# Mutations in a minibinder against a Bordetella pertussis oxidoreductase

The target was an SDR family NAD(P)-dependent oxidoreductase from Bordetella pertussis.

Target sequence: MAADVTDDDSVRQAVRRAVEHFGRIDTLFNCAGGSVAGDTAVDKVDLALWNRTLRLDLDGTMLCCRHAVPAIVRAGGGAVVNMSSGAGLRGSFGGHAYTAAKGAVIALTRALAAEYAPHGVRVNAICAGRIRTERILRNLDAGAPAQAGAAQRYPCREGDPIDIAHIALFLASHESRMITGEAIAANGGYSAF

Starting binder sequence: SSSMIIFVRDEDGKIIMFALPADKTEVKKLSEKTLRLIVGDMELIFEFKSKKTVYDSNTKKIY

Co-folded model of the target and the binder:
């Protein structure tokens, strides 16, 4: 049966087994997914979709923090990197469940950063803009509709899959030891100008 | 598919937990140093400086 990040016992056991096998956890990267079709106007959105989005993106992030962060503390400190979105910073994306979840991840990031700073655990969020993906590009080649983002322009560039991973690895490393509680916009300048 | 949790050991013996909270997830080791994650409609490509061992919590396999 697959691991379920929305199931507290599933996450607890995955972390317990990893600590038994590896002896430590040093970094947690919560790679919460994107928006879904049907996440729409507040008076029309399906409440099941709304609740599922919050459970997956928000509760999934929280439950992984719940179990992994104590292990990171026991390892002598480390880092947590949470994937948020430009939707967590601005209200113009139209997907309201996604926007709410990604905004909540930013708030959770700040709360955990404050709580765990004395324990040597830094907690940051990446607010990614549009990322070009092989999967999106393949769907365009097959005639599927393009995944539309709220933003149509990125002053410097749209991101590639490696760009966000670079930022995540930097935030996980001691080279960013002065950075905690931040929601870092990675969107080619879209949110700044 | 469903959400995934994987663990990666880096060159210093430190352990990175990747949580993939999405309804559609894929994890693929593209090379000894490159890991590709699909998380919903998001794609991430991690290039590490050294070989990585991956533990997949779904299959309980090491590779």
């Amino acid at each position: 049966m697959a691991a379920d990040v929305t199931d507290d016992d599933s996450v607890r056991q995955a972390v317990r087994r990893a600590v038994e096998h590896f002896g430590r956890i040093d970094t947690l990267f919560n790679c919460a997914g994107g928006s879904v079709a049907g996440d729409t106007a507040v008076d029309k959105v399906d409440l099941a979709l709304w609740n599922r989005t919050l459970r997956l993106d928000l509760d999934g992030t929280m439950l992984c923090c719940r179990h992994a962060v104590p292990a990171i503390v026991r390892a002598g400190g480390g880092a947590v990197v949470n994937m948020s979105s430009g939707a967590g910073l601005r209200g113009s994306f139209g997907g309201h469940a996604y926007t709410a979840a990604k905004g909540a991840v930013i708030a959770l990031t700040r709360a955990l950063a404050a709580e765990y700073a004395p324990h040597g655990v830094r907690v940051n969020a990446i607010c990614a803009g549009r990322i070009r993906t092989e999967r999106i590009l393949r769907n365009l080649d097959a005639g599927a509709p393009a995944q539309a983002g709220a933003a149509q322009r990125y002053p410097c560039r749209e991101g590639d899959p490696i760009d966000i991973a670079h930022i995540a690895l930097f935030l996980a490393s001691h080279e960013s030891r002065m950075i905690t509680g931040e929601a870092i916009a990675a969107n080619g300048g879209y949110s700044a100008f | 598919s469903s959400s995934m949790i994987i663990f990666v050991r880096d060159e210093d013996g430190k352990i990175i937990m990747f949580a993939l909270p999405a309804d559609k997830t894929e994890v693929k080791k593209l090379s000894e140093k490159t890991l590709r994650l699909i998380v919903g409609d998001m794609e991430l490509i991690f290039e590490f400086k050294s070989k990585k061992t991956v533990y997949d919590s779904n299959t309980k396999k090491i590779y």

All structures and changes in binding were predicted by computation, and none was confirmed by measurement.

## Leu44Gln/Asn58Asp

In the starting binder, the first reference, Leu44 of strand 5 lay against target Phe29, Cys31 and Ile164, while loop residue Asn58 touched target Ala2 and hydrogen-bonded to the Ala3 backbone. The predicted binding call for Leu44Gln/Asn58Asp was a large loss. Neither new residue held a steady contact, and the binder shifted. A polar amide probably suited leucine's nonpolar patch poorly, although Asp58 may have contributed.

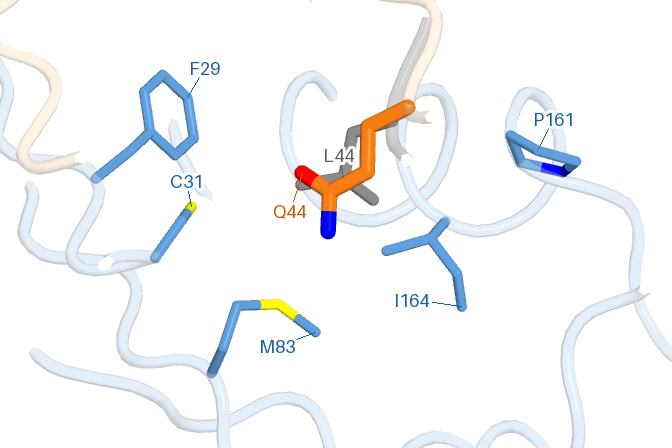
Leu44Gln, with the old side chain gray, the new one orange, and target residues including Phe29, Cys31 and Ile164 blue. Dashes in these pictures mark polar contacts in a single prediction; some don't hold up in repeat predictions, and the text doesn't count them.

## Ile5Tyr/Phe46Thr

Binder Ile5, in strand 1, touched target Val5 and Val11; binder Phe46, in strand 5, covered target Phe29, Ala165, Ala168 and Leu169. The computed affinity of Ile5Tyr/Phe46Thr came out far behind the reference. In a shifted complex, Tyr5 reached target Val11, Ala14 and Cys64, but Thr46 had no stable partner. Threonine was probably too small to replace the ring, though the bulkier tyrosine could also have displaced the binder.

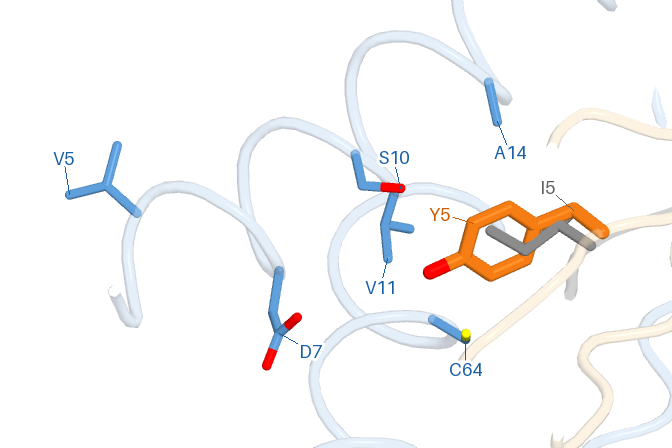
Ile5Tyr among target Val5, Val11, Ala14 and Cys64.

## Ile16Phe/Leu44Asn

This mutant altered binder Ile16, which met target Thr27 from strand 2, and again Leu44, beside target Phe29, Cys31 and Ile164. The predicted consequence for complex formation was a large loss. Phe16 still met Thr27, whereas Asn44 touched target Cys31 and Met83 but left Phe29 and Ile164. As with glutamine, this suggested a need for a hydrophobic residue at position 44, though neither amide was tested alone.

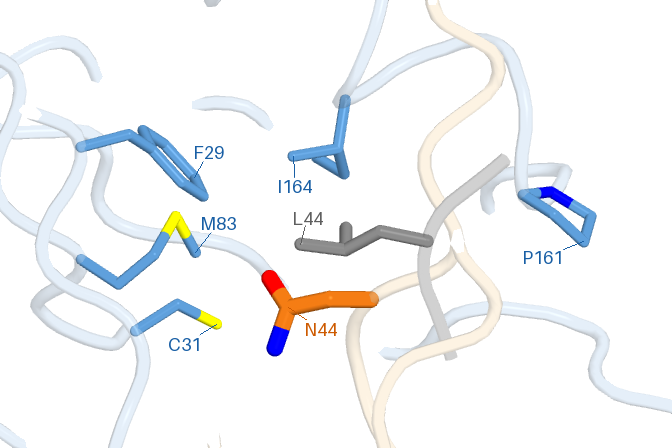
Leu44Asn with target Phe29, Cys31, Met83 and Ile164.

## Tyr55Val

Binder Tyr55, in strand 6, rested on Phe22 of a target helix. When evaluated, Tyr55Val helped predicted binding, and the mutant became the reference. Valine kept the Phe22 contact. Binder Ser3 gained a backbone hydrogen bond with target Ala3, binder Val39 reached target Ala32, and binder Lys60 no longer sat near the like-charged target Arg17, although binder Asn58 lost its contacts. The benefit may therefore have been indirect.

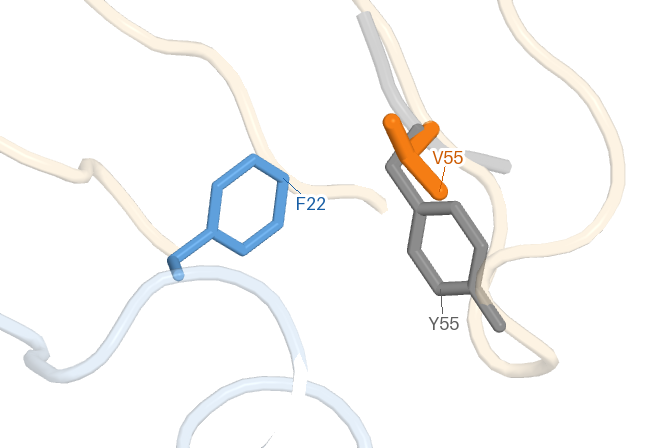
Tyr55Val beside target Phe22.

## Lys14Arg/Pro21Gln

Binder Lys14, in strand 2, touched target Asp26, and loop residue Pro21 lay on target Cys31 and Ala32. The modelled affinity of Lys14Arg/Pro21Gln seemed about the same as that of the reference, which was retained. Arg14 preserved both charge and contact. Gln21 hydrogen-bonded to target Asn30 and Thr61 and to nearby backbone, while some packing was lost elsewhere. The new bonds may only have repaid the cost of stripping water from polar groups.

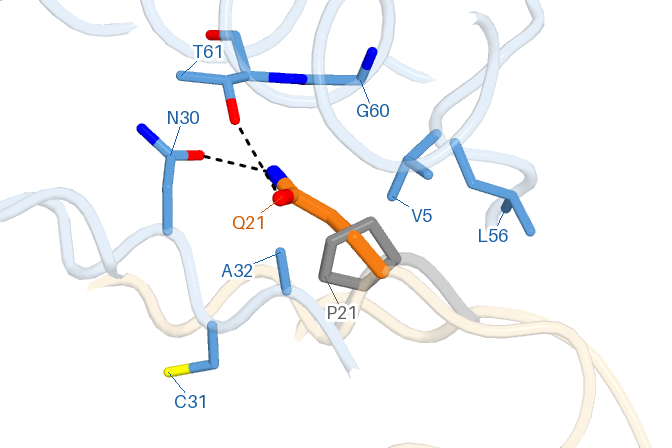
Pro21Gln with target Asn30, Cys31, Ala32, Gly60 and Thr61.

## Ala19Met/Phe46Gln

Binder Ala19, in strand 2, paired with the backbone of target Phe29 and Cys31 and touched Asn30 and Cys64; binder Phe46 spanned target Phe29 and the helix bearing Ala165. The computed call for Ala19Met/Phe46Gln was a large loss of binding. Met19 kept the pairing and added packing, but Gln46 only grazed Ala165, and the binder moved. Removal of the ring was a plausible cause, as with Thr46, though crowding by methionine could not be excluded.

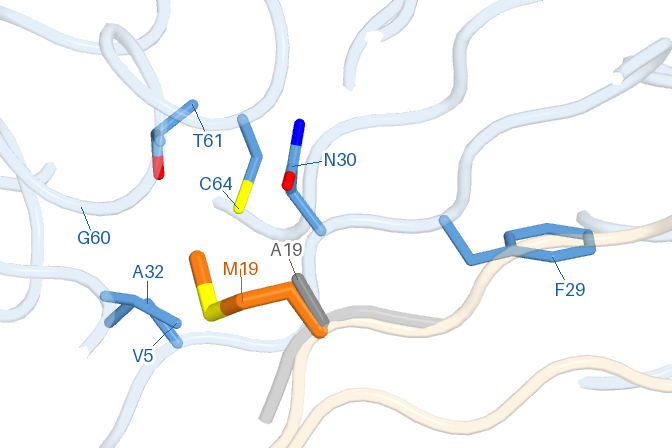
Ala19Met among target Val5, Phe29, Asn30 and Cys64.

## Ser2Pro

Ser2, in the binder's N-terminal loop, made only glancing contact with target Ala2. Set against the reference, Ser2Pro came out far behind in predicted affinity. Proline brushed target Ala3, and binder Val39 lost target Ala32. Proline may have restricted the neighbouring backbone, but the contacts did not explain so large an effect.

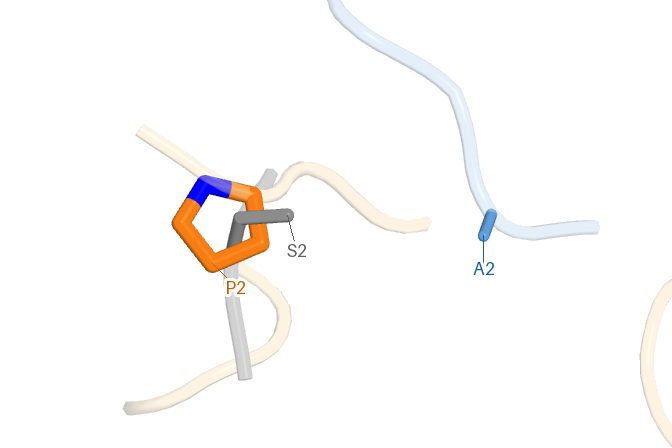
Ser2Pro near target Ala2.

## Met17Leu/Met42Ile

Binder Met17, in strand 2, paired with the backbone of target Thr27 and Phe29 and extended to Val15, Leu28 and Cys64. Binder Met42, in strand 5, touched target Gly33 and Ile131. For complex formation, Met17Leu/Met42Ile meant a large predicted loss. Leu17 kept the pairing and Leu28 but exchanged Val15 and Cys64 for target Ile25, while Ile42 scarcely reached the target. At either site, a branched side chain may have lacked methionine's reach.

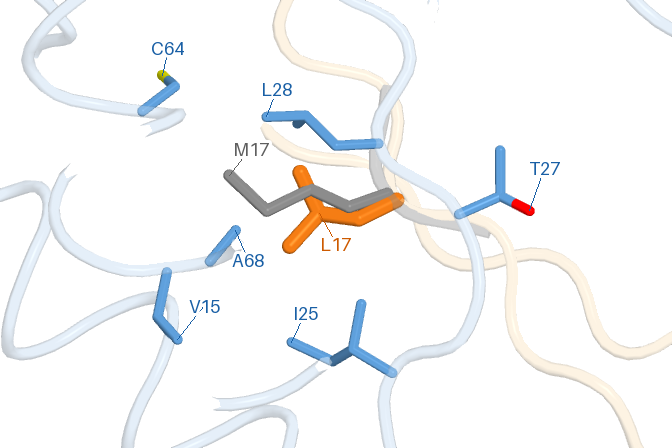
Met17Leu with target Val15, Ile25, Leu28 and Cys64.

## Arg36Lys/Asp41Ser

Binder Arg36, in strand 4, formed a salt bridge with target Glu134, and loop residue Asp41 hydrogen-bonded to the backbone of target Gly34. On evaluation, Arg36Lys/Asp41Ser greatly hurt modelled binding. Lys36 lost the bridge despite keeping the charge, and Ser41 only skimmed target Thr133 and Arg135. Both replacements were perhaps too short for the original polar contacts, but their effects could not be separated.

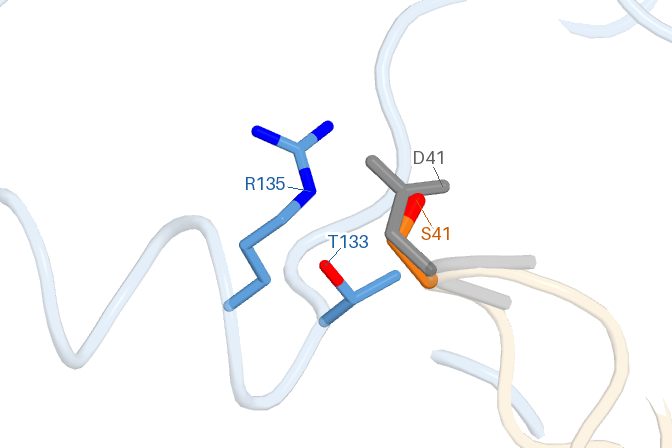
Asp41Ser near target Thr133 and Arg135, with the old binder laid onto the new pose.

## Phe7Leu

Binder Phe7, in strand 1, lay against Ala18 and Phe22 of a target helix. The predicted affinity of Phe7Leu appeared lower than that of the reference. Leucine kept both partners, but binder Ile5 lost target Val11 and binder Met17 lost target Cys64, among other adjustments. The larger ring probably filled this site better and supported the packing around it.

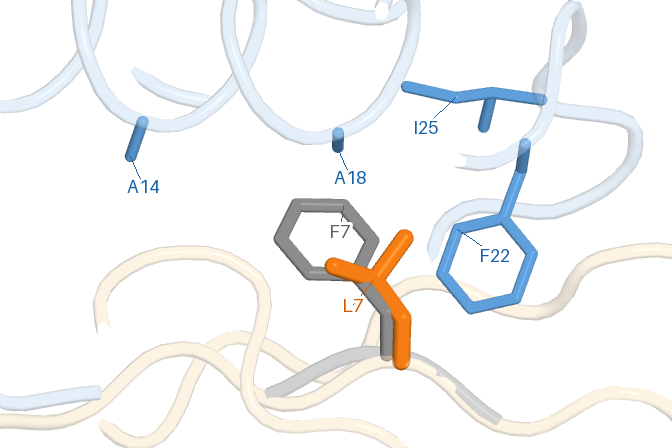
Phe7Leu with target Ala14, Ala18, Phe22 and Ile25.

## Glu43Asn

Binder Glu43, in strand 5, lay along target Thr133 and Pro161 and hydrogen-bonded to the Glu134 backbone. The binding call for Glu43Asn was a large predicted loss. Asparagine lost the hydrogen bond and kept only marginal contact with Thr133 and Pro161. Polarity alone was apparently insufficient without glutamate's length or charge.

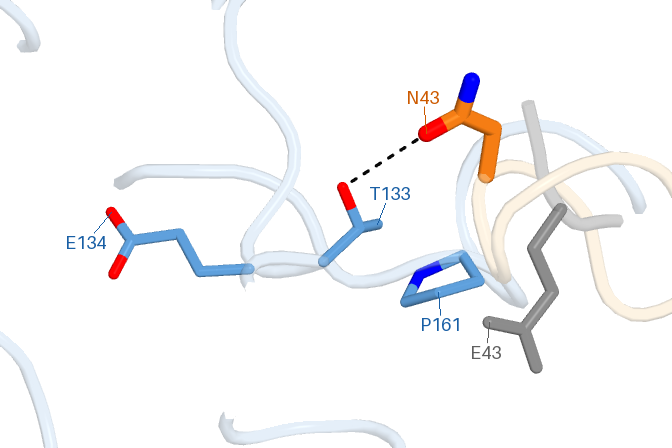
Glu43Asn beside target Thr133, Glu134 and Pro161.

## Met17Tyr

The side chain of binder Met17 sat among target Val15, Leu28 and Cys64. The computed affinity of Met17Tyr fell far behind the reference. The mutant could not be placed reliably on the target, so no new contacts could be assigned. A rigid ring bearing a hydroxyl may have been unable to fit a nonpolar space that accepted flexible methionine.

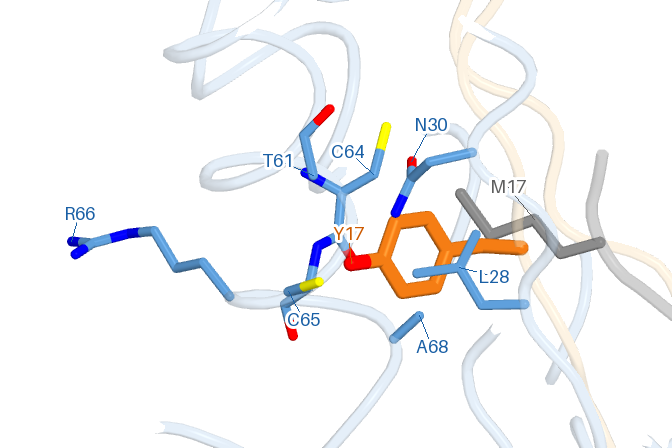
Met17Tyr laid onto the earlier design's pose, near target Leu28, Asn30, Cys64 and Ala68.

## Glu43Leu

This mutation put a hydrocarbon side chain in place of binder Glu43, the partner of target Thr133, Pro161 and the Glu134 backbone. Its modelled consequence for complex formation was a large loss. Leu43 retained only a faint contact with Thr133. Taken with the asparagine mutant, this suggested that the site needed both reach and a hydrogen-bond acceptor.

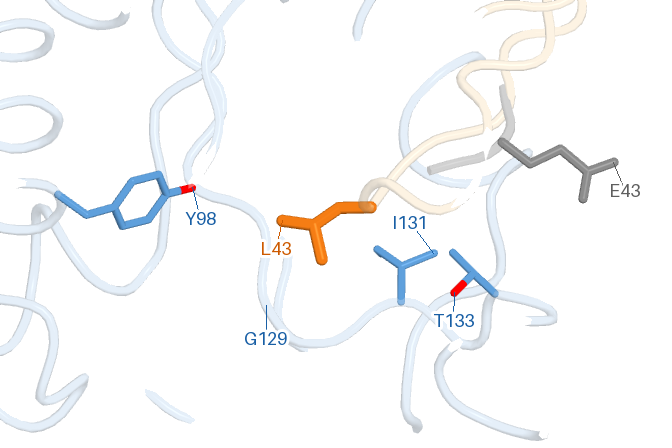
Glu43Leu near target Tyr98, Ile131 and Thr133, with the old binder laid onto the new pose.

## Lys61Pro

Lys61, in the binder's C-terminal loop, had no persistent contact with the target. Binding was evaluated for Lys61Pro, which was predicted to hurt it severely. Proline likewise found no partner, but distant interactions disappeared, including the salt bridge from binder Asp23 to target Arg52. Local contacts offered no explanation; a change in the binder's own conformation was possible.

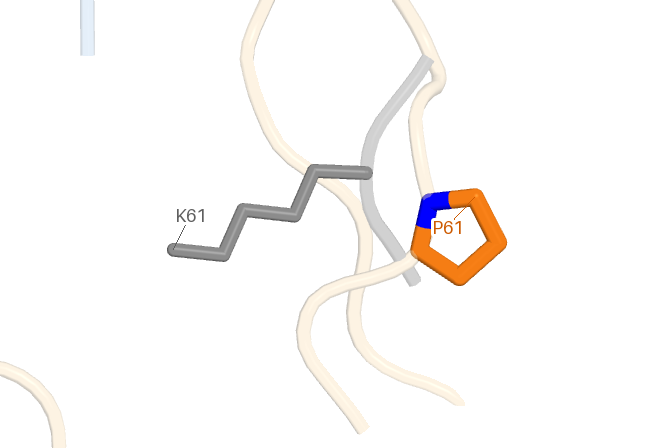
Lys61Pro, with no target residue close enough to be drawn.

## Asp41Pro/Val55Phe

Binder Asp41 held the backbone of target Gly34, and binder Val55 touched target Phe22. The expected affinity of Asp41Pro/Val55Phe was far lower than that of the reference. Pro41 merely grazed target Thr133, and Phe55 made no lasting contact. Proline could not reproduce aspartate's side-chain hydrogen bond and may have distorted the loop, but either mutation could have caused the loss.

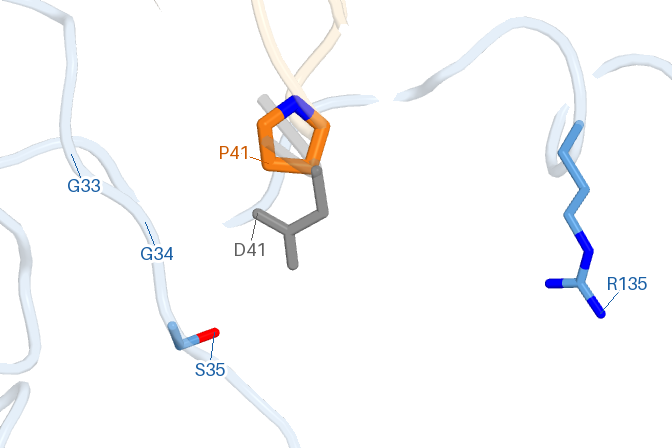
Asp41Pro with target Gly33, Gly34, Ser35 and Arg135.

## Val39Thr

Binder Val39, in strand 4, rested on target loop residues Cys31, Ala32 and Gly33. The computed binding call for Val39Thr was a loss. Threonine kept only Cys31, and binder Asp41 and Met42 let go of target Gly34 and Gly33, respectively. Because threonine resembles valine in shape, the likely cause was a hydroxyl where a methyl group had packed.

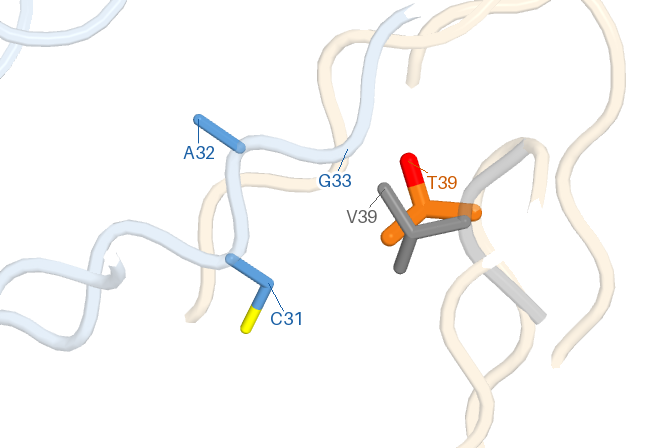
Val39Thr against target Cys31, Ala32 and Gly33.

## Met42Ile

Binder Met42, which bridged target Gly33 and Ile131, was now mutated alone. Set against the reference, Met42Ile came out far behind in modelled affinity. Isoleucine held no steady contact, and the adjacent binder Glu43 lost its hydrogen bond to target Glu134. A long, unbranched side chain seemed necessary. This mutation could by itself have accounted for the Met17Leu/Met42Ile result, leaving the effect of Leu17 unresolved.

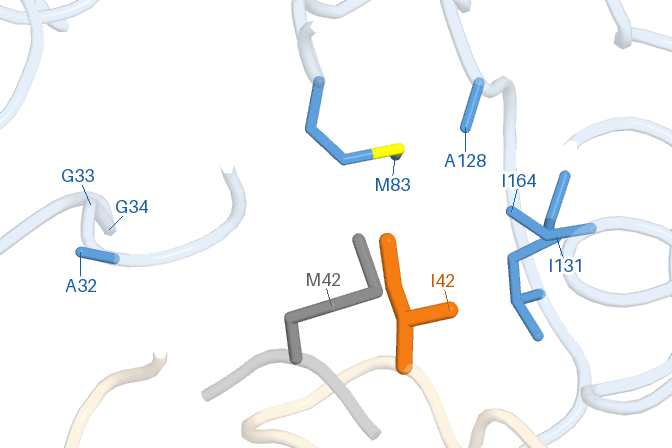
Met42Ile among target Gly33, Met83, Ile131 and Ile164.

## Val55Tyr/Thr59Ser

This mutant restored tyrosine at binder position 55, where valine touched target Phe22, and trimmed loop residue Thr59, which lay on target Arg17 and His21. On evaluation, Val55Tyr/Thr59Ser helped predicted binding and became the reference. Tyr55 kept Phe22, and Ser59 settled against His21 and Phe22. Binder Ser3 lost its hydrogen bonds, but binder Met4 gained target Asp4 and Val5, and binder Ser57 bonded to the backbone of target Ala3. Removing a methyl group may have let the loop sit more favorably.

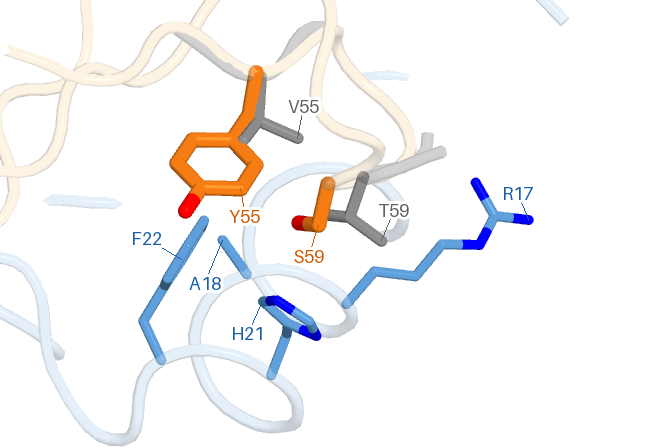
Val55Tyr and Thr59Ser with target Arg17, Ala18, His21 and Phe22.

## The resulting design

The Val55Tyr/Thr59Ser mutant was the best design overall.

Final binder sequence: SSSMIIFVRDEDGKIIMFALPADKTEVKKLSEKTLRLIVGDMELIFEFKSKKTVYDSNSKKIY

Its interface was modelled with confidence, and its predicted binding was far better than at the start. Because position 55 had reverted, Thr59Ser was the only net mutation, so this comparison isolated its benefit. Valine had been favored over tyrosine alongside Thr59 but was never tried with Ser59.

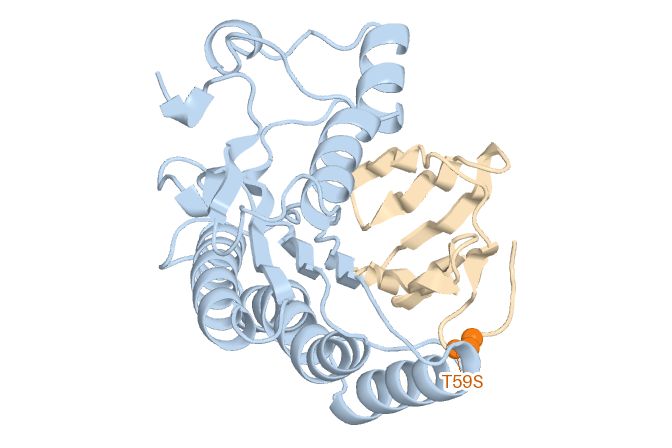
The final complex, with the target pale blue, the binder pale orange and the net mutation Thr59Ser as orange spheres.

## What the target wants from a binder

The predictions favored a binder whose strand 2, through Ile15, Met17 and Ala19, paired with the target backbone from Asp26 to Cys31, surrounded by closely fitted nonpolar side chains. On the binder, single mutations supported an aromatic ring at position 7, flexible methionines at 17 and 42, and nonpolar valine at 39. Double mutants suggested, less firmly, keeping Leu44 and Phe46 against target Phe29 and the helix from Ile164 to Leu169.

Among polar binder residues, the predictions favored Glu43 reaching the backbone of target Glu134, a small serine at 59 beside target His21 and Phe22, and probably Asp41 and Arg36 facing target Gly34 and Glu134, respectively. Binder position 55 met target Phe22 as either valine or tyrosine.

The predictions disfavored polar groups at the binder's hydrophobic sites, shorter side chains at 42 and 43, tyrosine at 17, and proline at 2 or 61, even though those loop positions had little or no contact with the target. Extra hydrogen bonds, as in the mutant carrying Gln21, did not guarantee a predicted gain.